# Designing a minibinder for archaeal inosine-5'-monophosphate dehydrogenase

Target sequence: MLPRLEYIKQARIRLGLTQRRLAMLAGVSTSMINQIESGRCKPSYDTAKRIFEILNSLEDRSSPKIVEICSKEIISVSVDDTLQDAIELMRKHSFSQLPVFADSKPVGMISEEGIVKYMMVKNDGDVDNGKDGGMVRSAGTEPSKASTPASKKGRSKRSKSLHECRVGEIMEPAPPIVDASTPAKAIIPLIRFSKCVLVGEKGNIVGIVTVADMFKLLT

Starting binder: SNLEIAYFFNGQDSPEEFLADKQGKRDRFRKFAQRAKGGVLKEWAEHHARLHQEAVKSIKAAM

Predicted complex (target, then binder):
Amino acid sequence: MLPRLEYIKQARIRLGLTQRRLAMLAGVSTSMINQIESGRCKPSYDTAKRIFEILNSLEDRSSPKIVEICSKEIISVSVDDTLQDAIELMRKHSFSQLPVFADSKPVGMISEEGIVKYMMVKNDGDVDNGKDGGMVRSAGTEPSKASTPASKKGRSKRSKSLHECRVGEIMEPAPPIVDASTPAKAIIPLIRFSKCVLVGEKGNIVGIVTVADMFKLLT
Amino acid sequence: SNLEIAYFFNGQDSPEEFLADKQGKRDRFRKFAQRAKGGVLKEWAEHHARLHQEAVKSIKAAM
């Protein structure tokens, strides 16, 4: 016996799915999901079964508590670390993002996209144009030529090198923190949005959950 | 399927969107690496371009 159709919307919202995304997973139109949820359409038994099977599979795979699946070792940087420190750690661990801490508290996130964006803006679209470690077509490690002031148009202070730029200057908002006892399935909307979630227990950060951790749980 | 779980949690709506996202990131990092002066920044960009290319290969193999 299938659940009542009104549960489709409740389950979808708990899982953080849009109507469009549920429709895609179920092989139906977005309009059909809307009509089912509003009570304007009664789907066939087979269509309803597919929808509930998708919803149940996603919910069942996330039933443990978040502390049970989190990574206890948090690879991170300090707000006062240099951009070079973050880059080296990202490369060493093959991470696309790192949480940022100050005094044992999460204060931000630094991501590969954020670094690229920062470096491109600072170099005025020329990634290699930082007369230092940046992207210069200069090009000659040194603008050897007299760095003539006339060509500094549009340039404020010179971009900082990787050793001078601090993580705090380019970090993004901190990841969400959830309590250790939170059911893993309850964080699906958060993890899909934020890509990672920190796990807190008794005022301390005790772990991190990433998309990779959710994938391992569900496969 | 495992591919469906993967693209869902990566914020994508289809395997085609997931593939395109990883291809785009790979290409952006390749371009960034070509323009990098060298050193740590270039090595990092090349490494991440390779990571995204490996994701591209895995997505294609699962499609």
């Amino acid at each position: 016996m299938l659940p009542r159709l009104e549960y489709i919307k409740q389950a979808r919202i708990r899982l953080g799915l849009t109507q469009r995304r549920l429709a895609m997973l179920a092989g139906v139109s977005t309009s059909m999901i809307n009509q089912i949820e509003s009570g304007r359409c009664k789907p066939s038994y087979d269509t309803a079964k597919r929808i509930f099977e998708i919803l149940n599979s996603l919910e069942d795979r996330s039933s443990p508590k978040i502390v049970e699946i989190c990574s206890k070792e948090i690879i991170s940087v300090s707000v006062d670390d240099t951009l070079q420190d973050a880059i080296e750690l990202m490369r060493k661990h093959s991470f696309s993002q790192l949480p940022v801490f100050a005094d044992s508290k999460p204060v931000g996130m630094i991501s590969e996209e954020g670094i690229v964006k920062y470096m491109m803006v600072k170099n005025d679209g020329d990634v290699d144009n930082g007369k230092d470690g940046g992207m210069v077509r200069s090009a000659g490690t040194e603008p050897s030529k007299a760095s003539t002031p006339a060509s500094k148009k549009g340039r404020s202070k010179r971009s900082k090198s990787l050793h001078e730029c601090r993580v705090g200057e380019i970090m993004e908002p901190a990841p969400p923190i959830v309590d250790a006892s939170t059911p893993a399935k309850a964080i699906i909307p958060l993890i899909r949005f934020s890509k990672c979630v920190l796990v807190g227990e008794k005022g301390n950060i005790v772990g991190i959950v990433t998309v990779a951790d959710m994938f391992k749980l569900l496969t | 399927s495992n591919l469906e779980i993967a693209y869902f949690f990566n914020g994508q709506d289809s395997p085609e969107e997931f593939l395109a996202d990883k291809q785009g990131k790979r290409d952006r990092f390749r371009k960034f690496a070509q323009r990098a002066k060298g050193g740590v920044l270039k090595e990092w960009a090349e490494h991440h371009a390779r990571l995204h290319q490996e994701a591209v290969k895995s997505i294609k193999a699962a499609m």

Every structure and every verdict on binding here comes from computation, not from experimental measurement.

## The start of binder helix 3

What does Val40→Tyr do to the starting binder, our first reference?

Prediction: It is expected to hurt badly. Val40 only grazes target Gln84, Ile87 and Glu88, and with tyrosine the binder cannot be placed reliably. There may be too little room for a large ring.

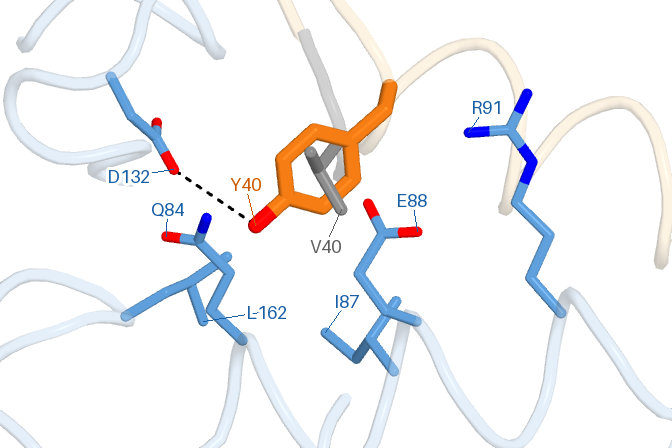
Val40→Tyr, with the old side chain gray, the new one orange, and target residues including Gln84, Ile87 and Glu88 blue. The close-ups each come from a single predicted structure, whose polar contacts are dashed; the description keeps to bonds found in a majority of the models.

## Around binder helix 1

How does the design with Phe9→Glu fare?

Prediction: Predicted affinity falls sharply. Phe9 rests on a hydrophobic patch of target Ile188, Ile191, Val211, Met214 and Leu218. Glutamate merely brushes target Arg192 and Val211, the binder shifts, and its Ala6 leaves target Phe215. A charged group is probably too costly to bury here.

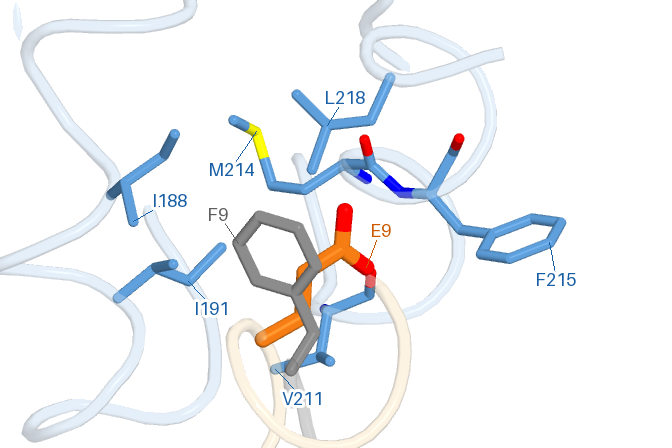
Phe9→Glu among target Ile188, Ile191, Val211, Met214, Phe215 and Leu218.

What about Phe8→Gln, next door?

Prediction: This replacement is predicted to be deleterious. Phe8 lies against target Ile188 and Arg192, and its backbone hydrogen-bonds to that arginine. Glutamine keeps only the Ile188 contact, and binder Asn2 and Ile5 slip off target Phe215. The ring may help seat the helix.

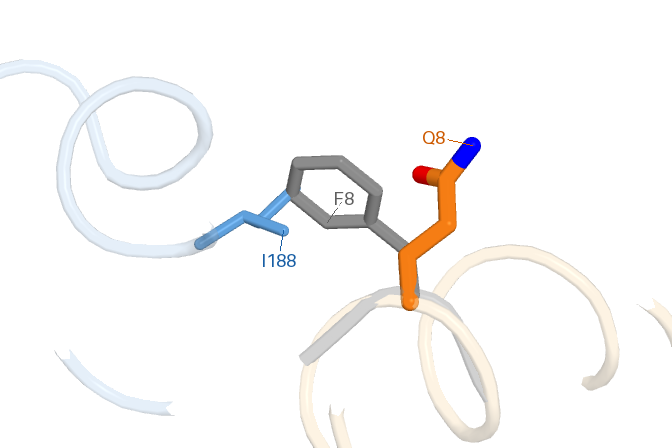
Phe8→Gln beside target Ile188, with the old binder overlaid on the new pose.

What happens with Asn10→Ile + Lys25→Ser?

Prediction: The predicted effect is strongly negative. In the reference, Asn10 lightly touches target Lys195 and Val211, while Lys25 on helix 2 forms a salt bridge with target Glu113. The new design has no dependable pose, and the effects of its two replacements cannot be separated.

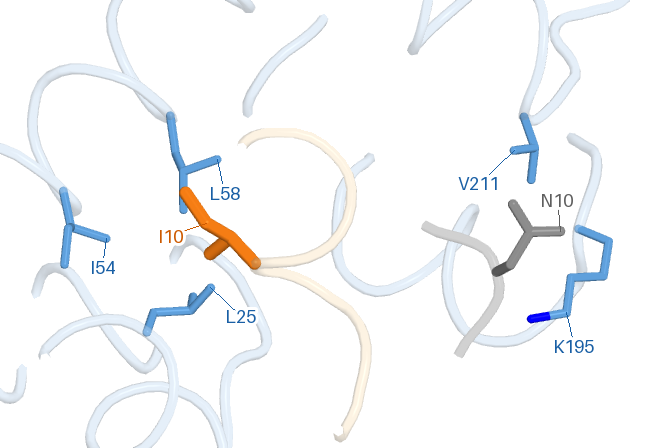
Asn10→Ile near target Lys195 and Val211, with the variant overlaid on the earlier pose.

How does Phe9→Pro compare with the reference?

Prediction: It is predicted to destabilize the complex severely. Of the target's hydrophobic patch, proline reaches only Ile188. The binder moves, its Asn2 and Ala6 lose target Phe215, and its Phe8 loses the backbone bond to target Arg192. Proline's small size and tendency to distort helices may both contribute.

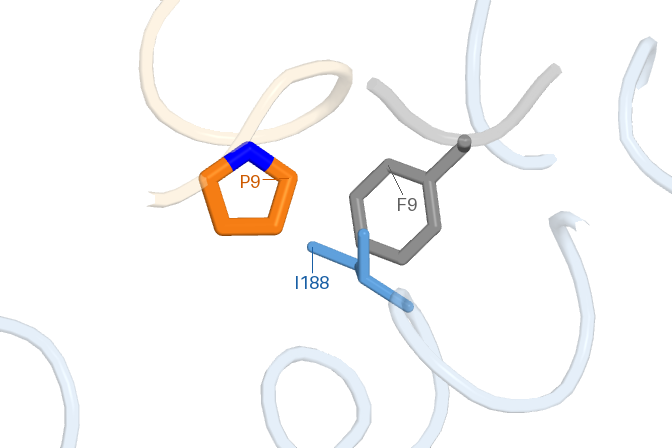
Phe9→Pro beside target Ile188, with the old binder overlaid on the new pose.

## The face formed by binder helices 2 and 3

What is the effect of Trp44→Phe in helix 3?

Prediction: It is predicted to be neutral, so the reference stands. Tryptophan contacts target Ile87, Met90, Arg91, Glu112, Ile115 and Val116, and the smaller ring gives up Arg91 and Val116. New contacts may compensate: binder His48 meets target Met90, and the backbone of binder Gln12 hydrogen-bonds to target Arg192.

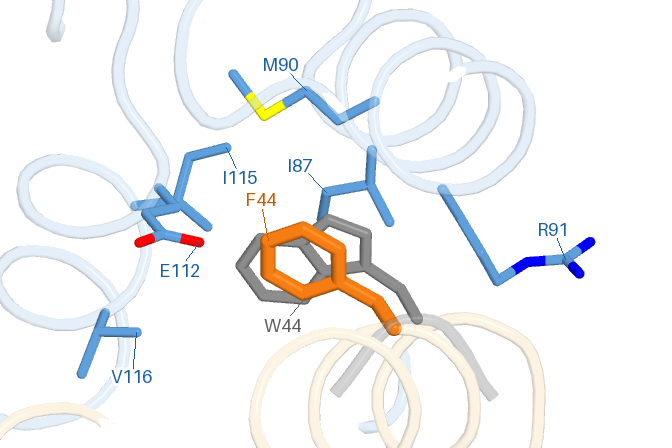
Trp44→Phe among target Ile87, Met90, Arg91, Glu112, Ile115 and Val116.

What does Phe32→Leu do in helix 2?

Prediction: Predicted affinity rises, and this design becomes the reference. Phenylalanine touches target Val116, Met119 and Met120, and leucine only Met120. However, binder Lys31 now reaches target Met120, and binder Val40 settles against target Ile87. A smaller hydrophobic side chain may let the helices seat better, even though binder Ala6 leaves target Phe215 and binder Asp21 nears the like charge of target Glu113.

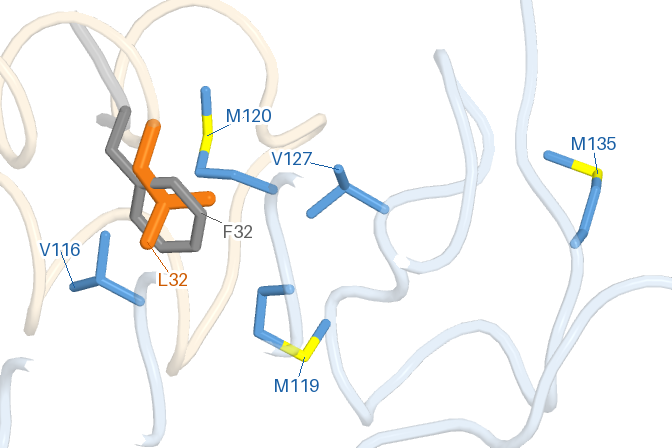
Phe32→Leu near target Val116, Met119 and Met120.

With Leu32 carried forward, how does Leu51→His fare?

Prediction: It is predicted to be highly deleterious. Leu51, on helix 3, leans on target Ser94, and with histidine no reliable arrangement of the complex emerges. A polar ring may fit poorly, but that single contact does not explain so large an effect.

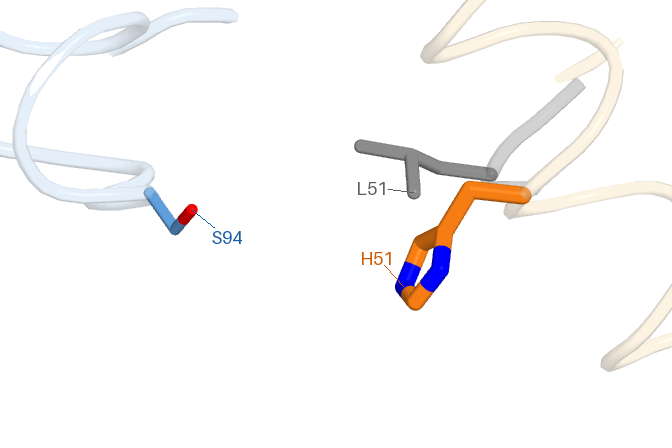
Leu51→His beside target Ser94.

What follows from Leu41→Val, earlier in the same helix?

Prediction: Predicted affinity is essentially unchanged, and Leu41 stays. Both side chains contact target Met119 and Leu162, so the shorter hydrophobic group seems able to do the same job.

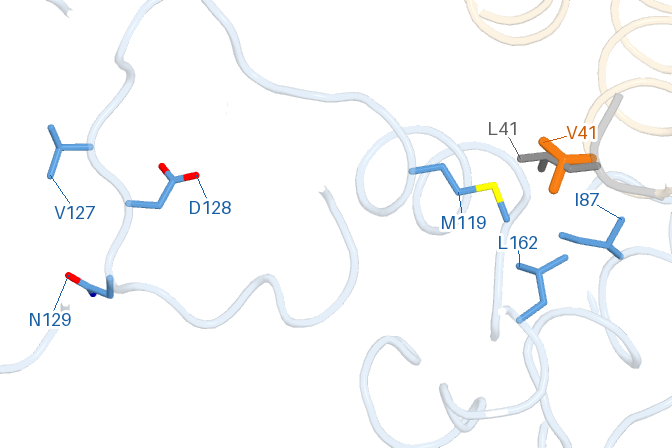
Leu41→Val near target Ile87, Met119 and Leu162.

How does Arg28→Leu + Gln34→Lys, both in helix 2, compare?

Prediction: The pair is expected neither to help nor to hurt, and is not kept. Leucine makes firmer contact with target Val116 than arginine does, while position 34 has no lasting target contact either way. The added hydrophobic contact brings no evident net gain.

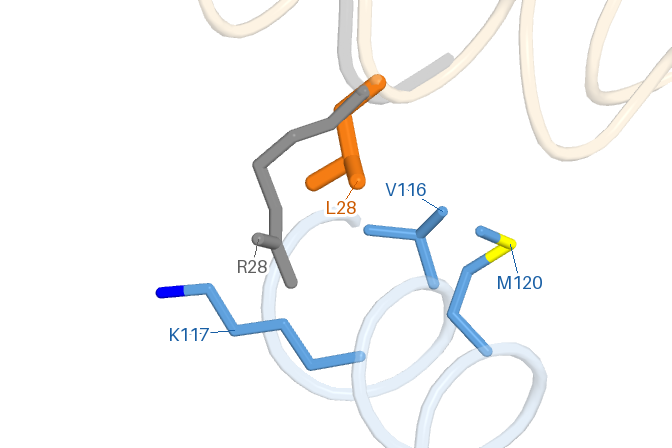
Arg28→Leu near target Val116, Lys117 and Met120.

What does Trp44→Phe do now that the reference has Leu32?

Prediction: Here the predicted effect is negative. Phenylalanine again loses target Arg91 and Val116. Binder Leu41 also parts from target Leu162, although binder Ala6 regains target Phe215. Since Leu32 has already let go of target Val116, shrinking a second side chain may leave that area poorly covered. A replacement's effect can depend on its neighbors.

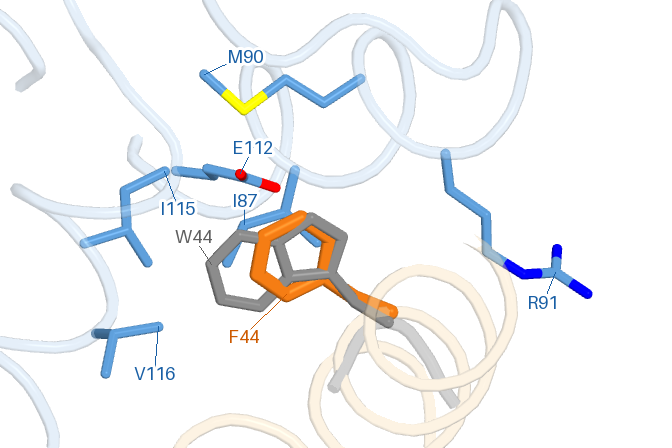
Trp44→Phe with target residues including Met90, Arg91 and Val116.

What happens with Leu51→Ser?

Prediction: Predicted affinity drops steeply. Serine loses leucine's contact with target Ser94, and binder Lys25 loses its salt bridge to target Glu113, while binder Val40 and His48 gain contacts with target Arg91 and Glu112, respectively. Together with the histidine result, this suggests that position 51 needs nonpolar bulk.

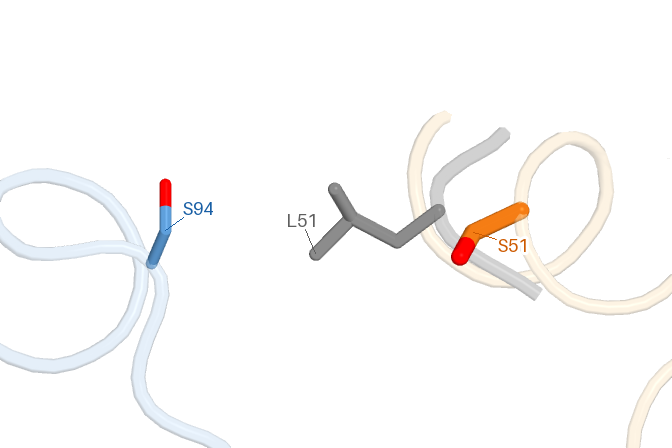
Leu51→Ser beside target Ser94.

## Across binder helices 1 and 2

What is the effect of Phe9→Leu + Phe29→Leu?

Prediction: The pair is predicted to be beneficial, and both join Leu32 in the reference. Leu9 keeps target Ile188, Met214 and Phe215 and trades Val211 for Leu218. Leu29 retains target Glu112 and Val116. Binder Ala6 and Leu32 recover target Phe215 and Met119, respectively, and binder Lys37 gains a salt bridge to target Asp126, though binder His47 loses its hydrogen bond to the backbone of target Arg91. Leucines may preserve hydrophobic contact while allowing a closer fit, but neither can be credited alone.

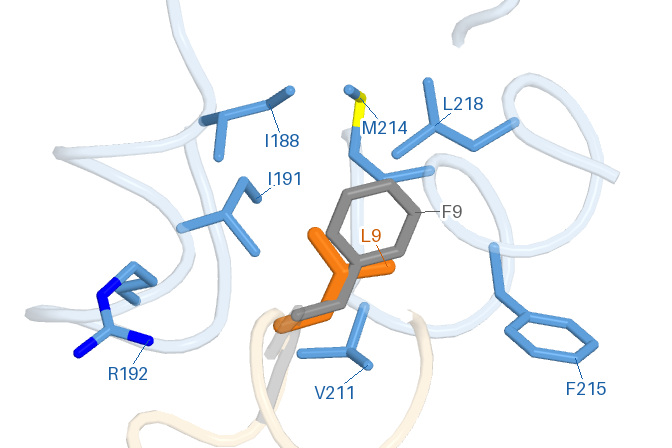
Phe9→Leu among target residues including Ile188, Met214, Phe215 and Leu218.

How does Phe8→Asn + Arg35→Val fare against this reference?

Prediction: It is predicted to be roughly neutral and is not carried forward. Asn8 loses target Ile188 but stays against target Arg192, keeping the backbone hydrogen bond and adding another. That may explain the contrast with glutamine, although the designs differ elsewhere too. Arg35 only skims target Met120 and the loop from Asn123 to Asp126, and valine makes no steady contact. The salt bridges of binder Lys25 and Lys37 and the backbone bond of binder Gln12 disappear at little net cost.

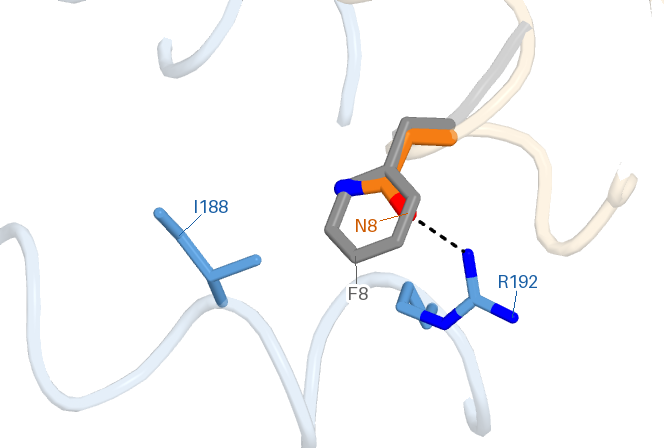
Phe8→Asn beside target Ile188 and Arg192.

What does Asn10→Trp do?

Prediction: It is predicted to destabilize the complex greatly. Asparagine hardly touches target Lys195 and Val211, whereas tryptophan lies against target Arg192. The binder shifts, gaining contacts on its other helices, but its Asn2 and Ala6 lose target Phe215 and its Ile5 loses target Thr219. The bulky ring may lever helix 1 out of place.

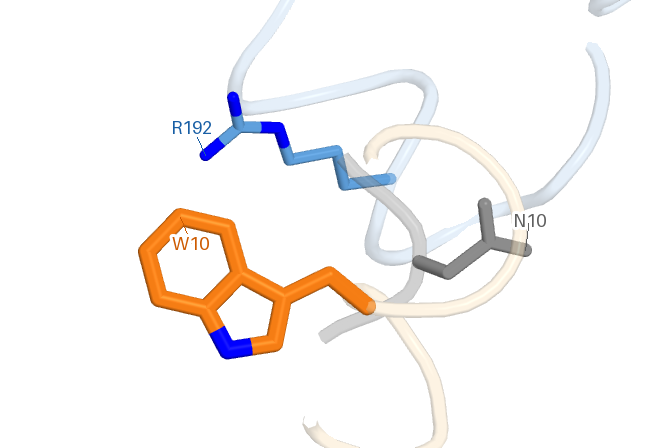
Asn10→Trp beside target Arg192, with the old binder overlaid on the new pose.

## The whole interface

The best design carries Phe9→Leu + Phe29→Leu + Phe32→Leu. Its interface is modelled with confidence, and it is predicted to bind far better than the starting binder.

Final sequence: SNLEIAYFLNGQDSPEEFLADKQGKRDRLRKLAQRAKGGVLKEWAEHHARLHQEAVKSIKAAM

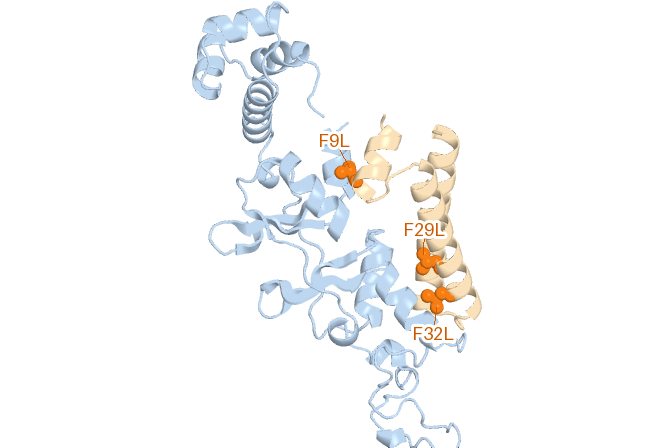
The final complex, with the target pale blue, the binder pale orange, and side chains that differ from the start as orange spheres.

On binder helix 1, the predictions favor a sizeable hydrophobic residue at position 9, which joins Ile5 and Ala6 in covering target Ile188, Met214, Phe215 and Leu218. Binder position 8 does best when it keeps its backbone bond to target Arg192, which also pairs with binder Asp13.

On binder helices 2 and 3, they favor leucine at 32 against the target's Val116, Met119 and Met120, and accept leucine at 29. Tryptophan is the safer choice at 44, as is leucine at 51. Binder Glu43, His47, His48 and His52 supply polar contacts to target Arg91, Ser94 and Glu112, though no design tests them.

The predictions argue against glutamate or proline at binder position 9, glutamine at 8, tryptophan at 10, tyrosine at 40, and histidine or serine at 51. Overall, they favor hydrophobic side chains sized so that all three helices can rest on the target together.